# Shaping a nanobody against the transcriptional regulator Cro

The target is the DNA-binding transcriptional regulator Cro, from Gammaproteobacteria: MLKAIVVSYFRSKRNFAKVLGISPQAVGQWRDVIPEKSALLIEKITNGSLKYSPELYRKYHTENSQHNNTD

The starting nanobody is: EVQLLESGGGEVQPGGSLRLSCAASGFTVSDYNMSWYRQAPGKQREWVSVILEGGFIFYAESVKGRFTISRDNAKNTLYLQMSSLRAEDTAVYYCVRFLNLYSLFGNEKDAYWGQGTLVTVKP

A model of the two together, with the target as the first chain:
């Protein structure tokens, strides 16, 4: 889900941030594609008016699963 | 202390109408994200509707056009106006206060739930 499309749907970055319950600064730090979890939530509450596009997220899944985590 | 008290449930004929109320205490309803959920016997909880603190309103597809969520700040009360009721709407309806959409559809540790009110639509 492209950030520009969802911001336009809710008319502003501030409004979109309020819908998710996060800060506008957090939304501002996102690149062109919003986080996958956020896209799924937005598709659900809009009844598919804004669509989750699995193709936008496919290329990042393999990289993410191979990172070494240390606490 | 946060408390949510649902009322207005009962028996109704198909096509009938009911208004559910959720009296809130310990917080101001309009300052928080509020939702209705329902659970039919033997089924998982199902999201029904949400009103966000900023005034955005959303409905599940199954109830859109038949149900209306609202709030009354003077009475500190959340409402669900239900019309064109069907047998499939039979459930216990819960009032929910939640932190954000992630807690609404995920981990409920920051969510507050009422005890529920039963709506029965006779076949």
């Amino acid at each position: 889900m492209l950030k520009a499309i969802v911001v336009s749907y809710f008319r502003s970055k501030r409004n979109f941030a309020k819908v998710l319950g996060i800060s506008p600064q957090a939304v501002g730090q996102w690149r062109d594609v919003i986080p996958e979890k956020s896209a799924l939530l937005i598709e659900k509450i809009t009844n598919g008016s804004l669509k989750y596009s699995p193709e936008l997220y496919r290329k990042y899944h393999t990289e993410n699963s191979q990172h070494n985590n240390t606490d | 202390e946060v408390q949510l008290l649902e009322s207005g449930g009962g028996e109704v004929q198909p096509g009938g109408s009911l208004r559910l109320s959720c009296a809130a205490s310990g917080f101001t309803v309009s300052d928080y994200n509020m939702s209705w959920y329902r659970q039919a016997p033997g089924k998982q909880r199902e999201w029904v509707s949400v009103i966000l603190e900023g005034g955005f309103i959303f409905y599940a597809e199954s109830v859109k056009g038949r149900f209306t969520i609202s709030r009354d700040n003077a009475k500190n009360t959340l409402y669900l106006q239900m019309s064109s009721l069907r047998a499939e709407d039979t459930a216990v309806y819960y009032c929910v206060r939640f932190l954000n959409l992630y807690s609404l559809f995920g981990n409920e540790k920051d969510a507050y739930w009422g005890q529920g009110t039963l709506v029965t639509v006779k076949p």

The site is mostly helical. Cro's Phe10, Val19, Leu20, Leu41 and Ile45 form a hydrophobic surface with polar residues alongside. The nanobody covers it with Leu52, Phe56 and Phe58 from CDR2, Leu101, Tyr102 and Phe105 from CDR3, and framework Trp47. Its Tyr59 and Glu61 make backbone hydrogen bonds to Cro's Asn47.

Every structure and binding outcome here is a computational prediction, and none comes from an assay. Numbering runs sequentially along each chain, not by an antibody scheme, and residues are the nanobody's unless assigned to Cro. Each candidate is built on, and compared with, the best design so far, the incumbent.

## 1. Position 52

Phenylalanine in place of Leu52 is computed to be favorable. The leucine rests on Cro's Val19, while the larger ring reaches both Val19 and Ile45 of Cro, plausibly covering the hydrophobic surface more fully.

The neighbors adjust too. Phe58 gains Cro's Tyr9, Asn100 gains Cro's Leu20, and Leu101 forms a main-chain hydrogen bond with the backbone of Cro's Val19, although Phe56 loses touch with that valine. This candidate becomes the incumbent.

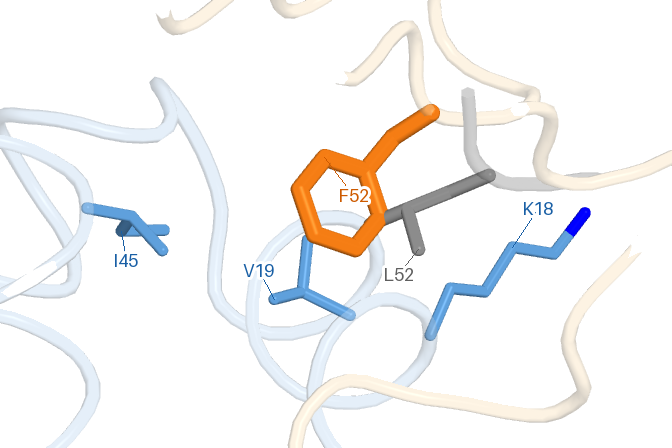
Phenylalanine (orange) in place of Leu52 (gray), with Cro's Lys18, Val19 and Ile45 in blue. In every panel, a dashed line is a polar contact in that particular model; the text follows the consensus of the predictions, so the two can differ.

## 2. Positions 53, 101 and 105

Tyrosine in place of Glu53, valine in place of Leu101 and glutamate in place of Phe105 are together computed to be strongly unfavorable. No reliable pose emerges. In the incumbent, Glu53 only grazes Cro, whereas Leu101 and Phe105 both lie against Cro's Leu41 and Ile45. Shortening one and charging the other probably undermines that packing, though the effects cannot be separated.

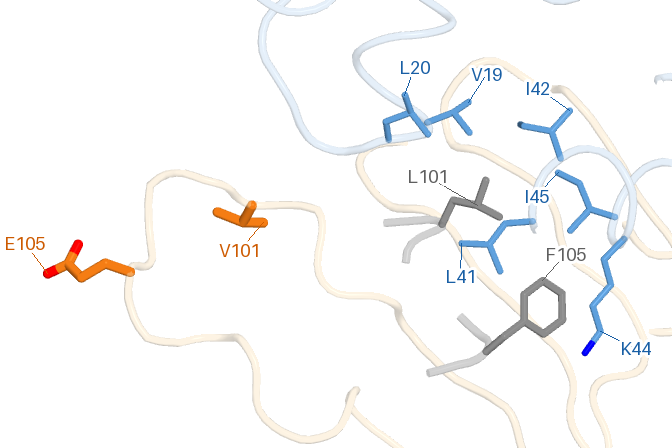
Valine in place of Leu101 and glutamate in place of Phe105, overlaid on the earlier pose beside Cro's Val19, Leu41 and Ile45.

## 3. Positions 58 and 105

With leucine in place of Phe58 and glutamate in place of Phe105, the result is computed to be very unfavorable. The complex cannot be modelled with confidence. Phe58 ordinarily meets Cro's Tyr9, Phe10, Ile45 and Thr46, and Phe105 shares that isoleucine. Removing a ring from each loop may cost too much nonpolar contact.

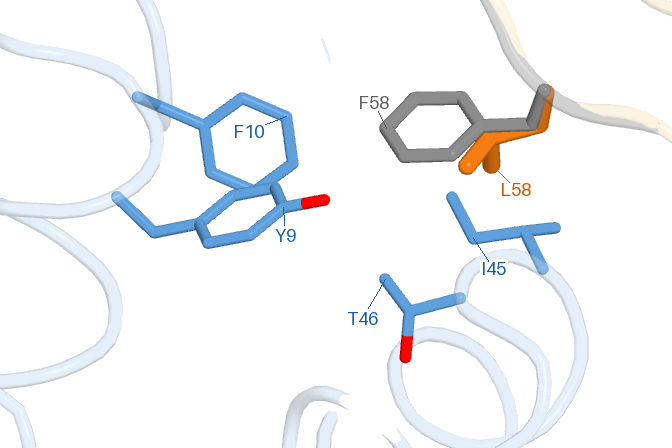
Leucine in place of Phe58, set on the earlier pose with Cro's Tyr9, Phe10, Ile45 and Thr46.

## 4. Position 53

Aspartate in place of Glu53 is computed to be about neutral. The CDR2 glutamate just brushes Cro's Lys18, while the shorter aspartate lies against it and forms a salt bridge. An exposed ion pair often does little more than repay the cost of shedding water, which may apply here. Glu53 stays.

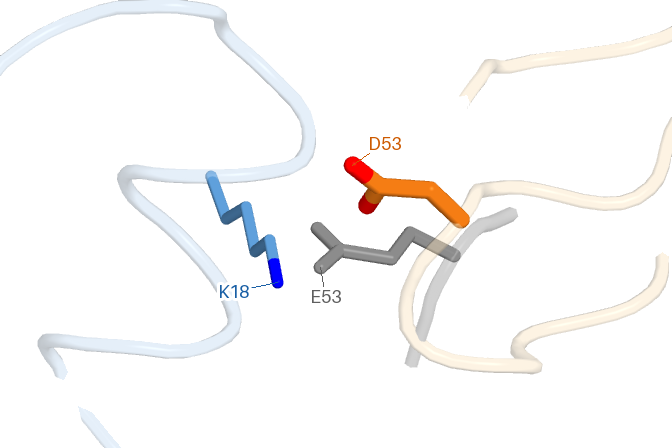
Aspartate in place of Glu53, beside Cro's Lys18.

## 5. Position 102

Putting serine in place of Tyr102 is computed to be unfavorable. The tyrosine lies across Cro's Leu20, Lys37 and Leu41 and hydrogen-bonds to Cro's Ser38. Serine hardly reaches this surface, and Asn100 also loses contact with Cro's Leu20. A hydroxyl without the ring seems insufficient, and the incumbent stands.

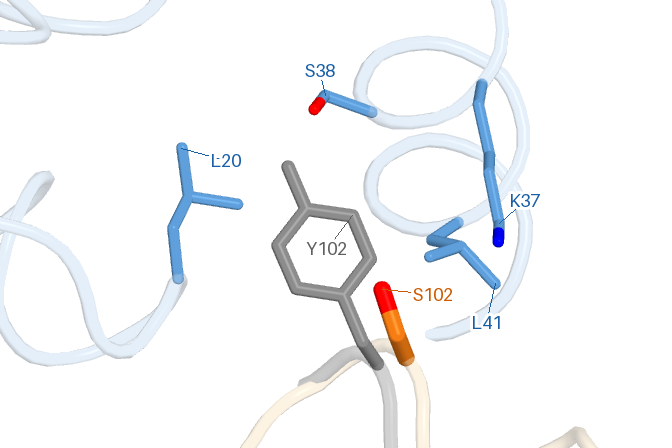
Serine in place of Tyr102, with Cro's Leu20, Lys37, Ser38 and Leu41.

## 6. Positions 52 and 58

This candidate has methionine in place of Phe52 and aspartate in place of Phe58, a pairing computed to be highly unfavorable. Its placement on Cro is uncertain. Both original rings contact Cro's Ile45. Methionine is at least hydrophobic, so I suspect the carboxylate facing a nonpolar patch, but neither replacement is tested alone.

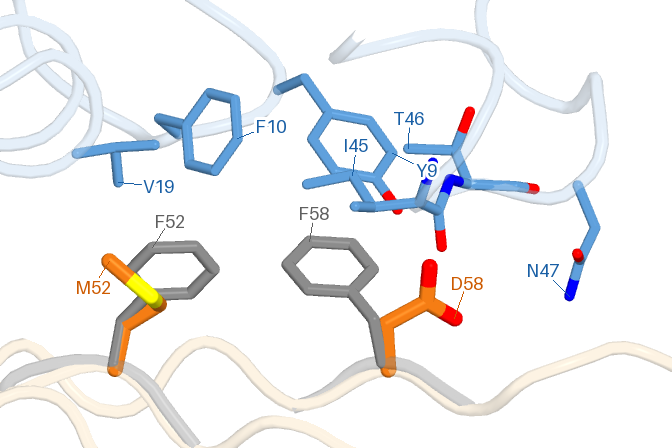
Methionine in place of Phe52 and aspartate in place of Phe58, overlaid on the earlier pose near Cro's Phe10, Val19 and Ile45.

## 7. Positions 58 and 102

Tyrosine in place of Phe58, combined with aspartate in place of Tyr102, is computed to be strongly unfavorable. There is no dependable structure to inspect. The added hydroxyl could crowd the patch around Cro's Phe10, while aspartate substitutes a charge for the ring covering Cro's Leu20 and Leu41. Either could be responsible.

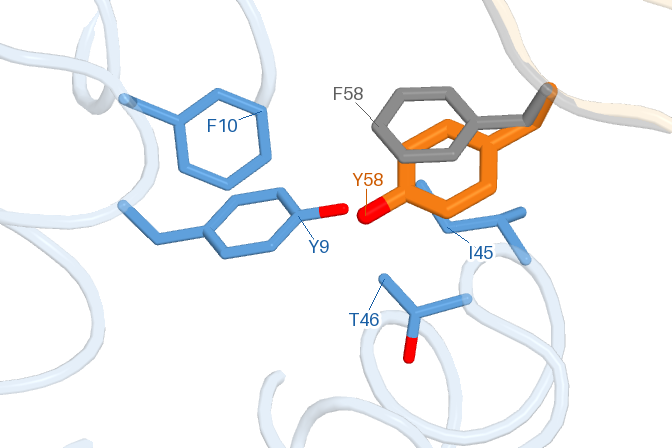
Tyrosine in place of Phe58, set on the earlier pose with Cro's Tyr9, Phe10, Ile45 and Thr46.

## 8. Positions 100 and 105

Tryptophan in place of both Asn100 and Phe105 is computed to be unfavorable by a wide margin. The new contacts cannot be assigned reliably. Asn100 normally sits against Cro's Leu20 and Gly21, and Phe105 against Cro's Leu41, Lys44 and Ile45. One or both spaces may be too tight for an indole.

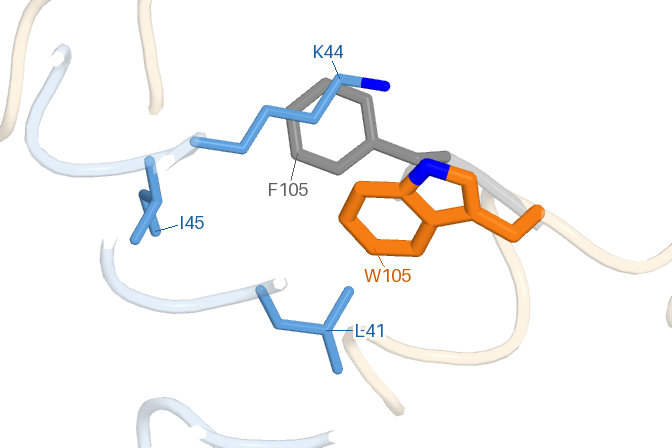
Tryptophan in place of Phe105, with Cro's Leu41, Lys44 and Ile45.

## 9. Positions 53, 102 and 109

Here we have aspartate in place of Glu53, phenylalanine in place of Tyr102 and aspartate in place of Lys109. The set is computed to be unfavorable. Asp53 again pairs with Cro's Lys18, and Phe102 preserves the ring packing without the hydrogen bond. Position 109 in CDR3 has no stable contact before or after. Its charge reversal might disturb the loop, but the contacts do not explain the loss.

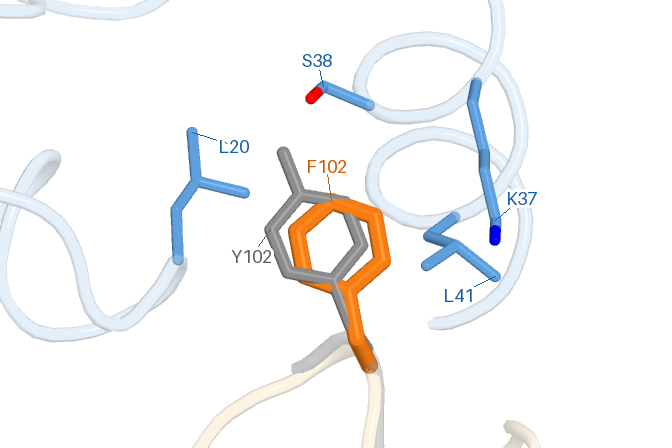
Phenylalanine in place of Tyr102, beside Cro's Leu20, Lys37, Ser38 and Leu41.

## 10. Position 102

On its own, phenylalanine in place of Tyr102 is computed to be essentially neutral. The ring still covers Cro's Leu20, Lys37 and Leu41, and now touches Cro's Ser38 without a hydrogen bond, so the hydroxyl appears dispensable. The previous candidate's loss therefore probably comes from Asp109 or from the combination. The incumbent keeps Tyr102.

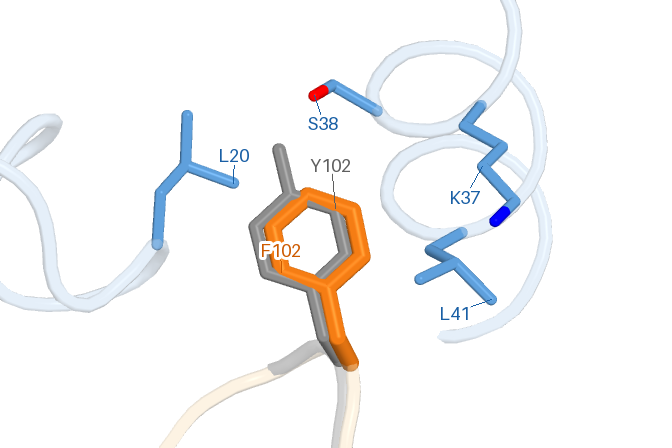
Phenylalanine in place of Tyr102, facing Cro's Leu20, Lys37, Ser38 and Leu41.

## 11. Positions 52, 102 and 104

Combining valine in place of Phe52, phenylalanine in place of Tyr102 and histidine in place of Leu104 is computed to be very unfavorable. No convincing arrangement is found. Since Phe102 is tolerated alone, suspicion falls on the others. Valine may be too short to span Cro's Val19 and Ile45, and histidine adds polarity where Leu104 skims that isoleucine.

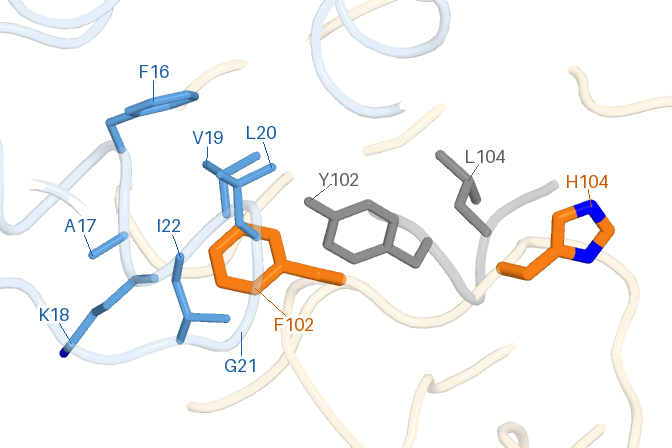
Phenylalanine in place of Tyr102 and histidine in place of Leu104, overlaid on the earlier pose with Cro's Phe16 through Ile22.

## 12. Position 100

Isoleucine in place of Asn100 is computed to be sharply unfavorable. This replacement alone leaves the pose unresolved. The asparagine lies against Cro's Leu20 and Gly21, where a helix gives way to a loop. A beta-branched side chain may fit poorly there or distort CDR3 beside Leu101.

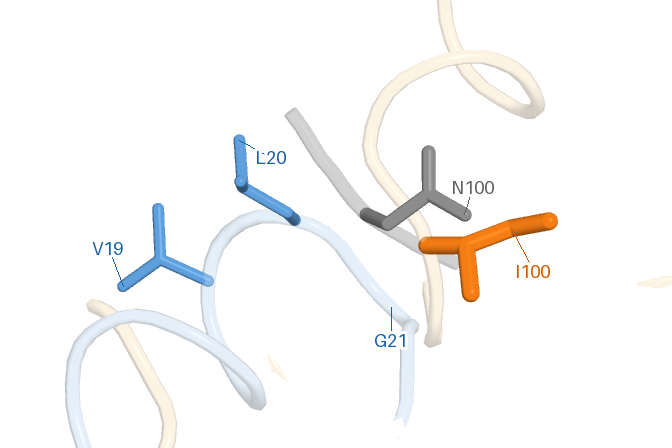
Isoleucine in place of Asn100, set on the earlier pose with Cro's Val19, Leu20 and Gly21.

## 13. Position 56

With histidine in place of Phe56, the change is computed to be unfavorable. Both rings contact Cro's Phe10 and Asn15, but the smaller, more polar imidazole is probably a poorer partner for that phenylalanine. Asn100 also slips away from Cro's Gly21. Phe56 is retained.

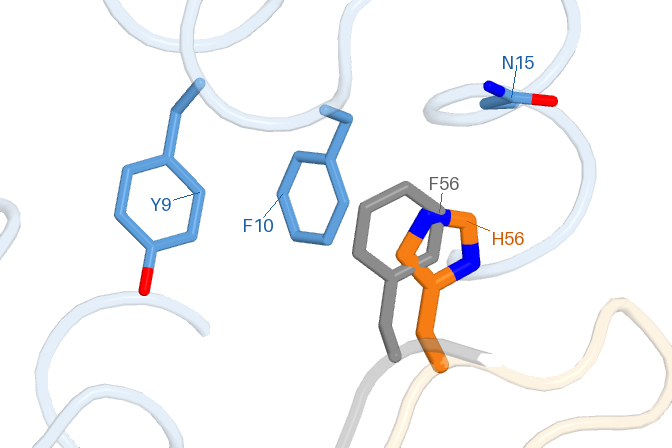
Histidine in place of Phe56, with Cro's Tyr9, Phe10 and Asn15.

## 14. Positions 54 and 103

Glutamine in place of Gly54 and threonine in place of Ser103 are jointly computed to be favorable. Where glycine has no lasting contact, Gln54 reaches from CDR2 to hydrogen-bond with the backbone of Cro's Asn15 and lean on Cro's Lys18. Neither residue at 103 engages Cro steadily. Glutamine is thus the likelier contributor, though it is not isolated. Both replacements enter the incumbent.

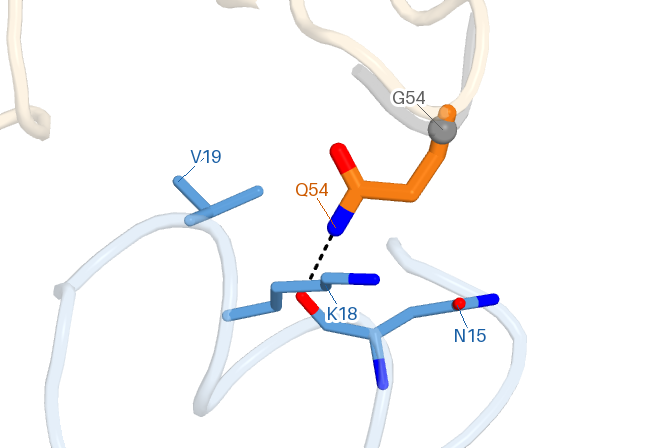
Glutamine in place of Gly54, with Cro's Asn15, Lys18 and Val19.

## 15. Positions 52, 102 and 105

This candidate carries threonine in place of Phe52, histidine in place of Tyr102 and arginine in place of Phe105, and is computed to be highly unfavorable. It has no trustworthy pose. The original rings collectively cover Cro's Val19, Leu20, Leu41 and Ile45, a surface that polar or charged side chains would be expected to suit poorly.

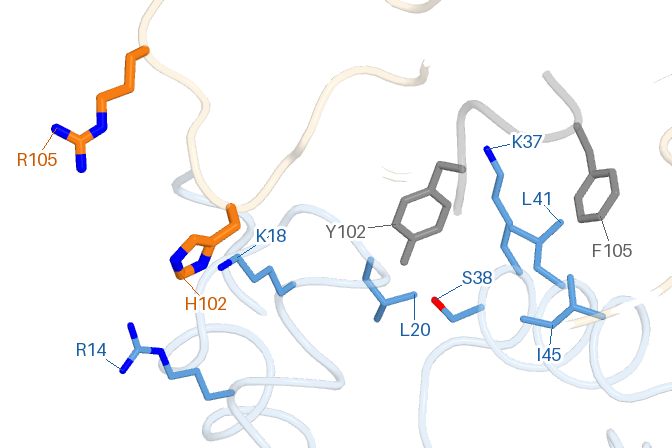
Histidine in place of Tyr102 and arginine in place of Phe105, overlaid on the earlier pose near Cro's Leu20, Lys37, Leu41 and Ile45.

## 16. Positions 56 and 58

Serine in place of Phe56, alongside tryptophan in place of Phe58, is computed to be strongly unfavorable. The resulting geometry is uncertain. Both phenylalanines normally rest on Cro's Phe10. Serine probably gives up that packing, and a bulkier neighbor may crowd the patch instead of compensating.

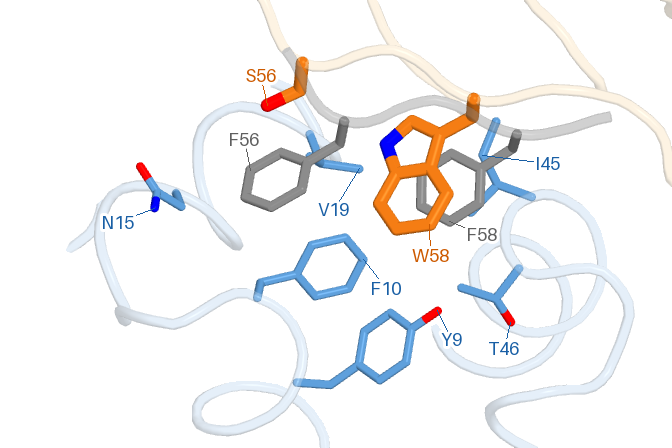
Serine in place of Phe56 and tryptophan in place of Phe58, with Cro's Tyr9, Phe10, Asn15 and Ile45.

## 17. Positions 56, 100 and 104

Taken together, aspartate in place of Phe56, glutamine in place of Asn100 and isoleucine in place of Leu104 are computed to be very unfavorable. The nanobody cannot be placed confidently. Aspartate would bring charge to Cro's Phe10, glutamine extra length to Cro's Gly21, and isoleucine a different shape near Cro's Ile45. Their shares of the loss are unknown.

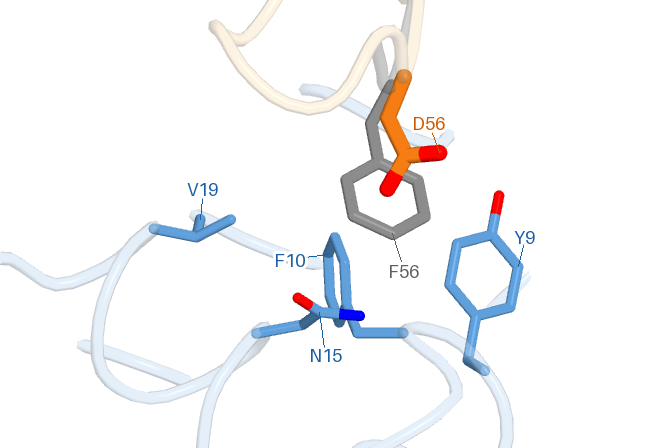
Aspartate in place of Phe56, set on the earlier pose with Cro's Tyr9, Phe10, Asn15 and Val19.

## 18. Positions 102 and 110

Phenylalanine in place of Tyr102 with threonine in place of Asp110 is computed to make little difference. The ring loses its hydrogen bond but stays on Cro's Leu20, Lys37 and Leu41, and CDR3 position 110 has no persistent contact either way. Neither replacement is kept.

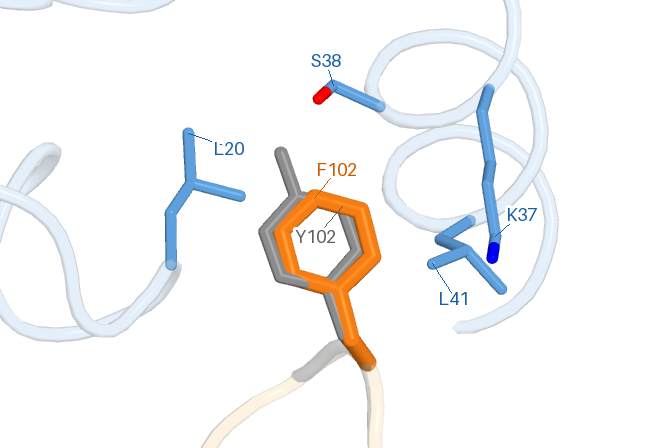
Phenylalanine in place of Tyr102, near Cro's Leu20, Lys37, Ser38 and Leu41.

## 19. Positions 99, 102 and 107

Glutamate in place of Leu99, phenylalanine in place of Tyr102 and aspartate in place of Asn107 are together computed to be favorable. Phe102 exchanges the hydrogen bond to Cro's Ser38 for packing, and CDR3 positions 99 and 107 have no stable contact before or after, so the contacts leave the gain unexplained. Added negative charge might complement Cro's lysines at a distance or shift the loop's shape. All three replacements are carried forward.

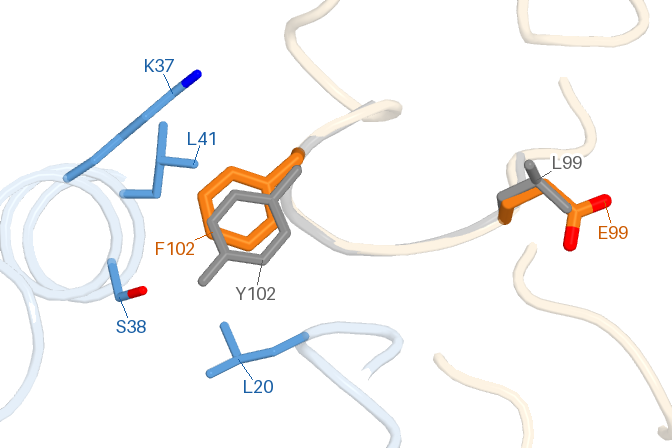
Phenylalanine in place of Tyr102 and glutamate in place of Leu99, with Cro's Leu20, Lys37, Ser38 and Leu41.

## What Cro wants from a binder

The best design overall is candidate 19: EVQLLESGGGEVQPGGSLRLSCAASGFTVSDYNMSWYRQAPGKQREWVSVIFEQGFIFYAESVKGRFTISRDNAKNTLYLQMSSLRAEDTAVYYCVRFENLFTLFGDEKDAYWGQGTLVTVKP

It differs from the start at Phe52, Gln54, Glu99, Phe102, Thr103 and Asp107. It is computed to be far more favorable, with moderate confidence in the modelled interface.

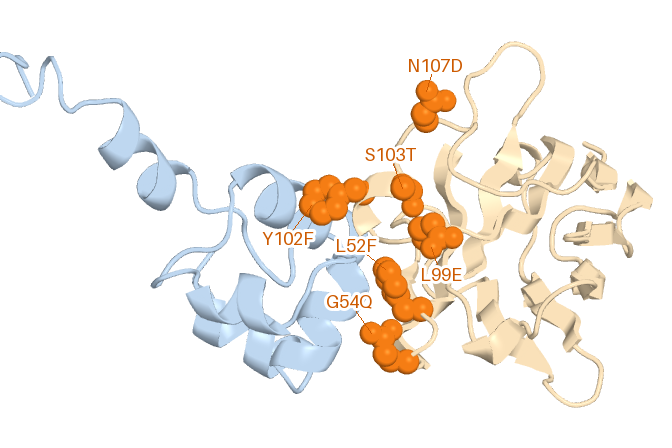
The final complex, with Cro pale blue, the nanobody pale orange and the side chains that differ from the start as orange spheres.

The predictions favor broad, mostly aromatic coverage of Cro's hydrophobic face. In CDR2, Phe52 spans Cro's Val19 and Ile45, while Phe56 and Phe58 meet Cro's Phe10. In CDR3, Leu101 and Phe105 cover Cro's Leu41 and Ile45, and either tyrosine or phenylalanine serves at 102. The case for keeping 58, 101 and 105 rests on their contacts and on combined replacements.

At the rim, the predictions favor polar side chains: asparagine at 100, and probably glutamine at 54, reaching the backbone of Cro's Asn15. Either acid suits 53, and Glu53 itself forms a salt bridge with Cro's Lys18 in the final model. Extra acids in CDR3 accompany a gain at 99 and 107 but a loss at 109, so placement seems to matter.

The predictions argue against shrinking the contact rings or exchanging them for charged residues or histidine. They also warn against adding hydrophobic bulk indiscriminately, as with isoleucine at 100 or the combinations that introduce tryptophan.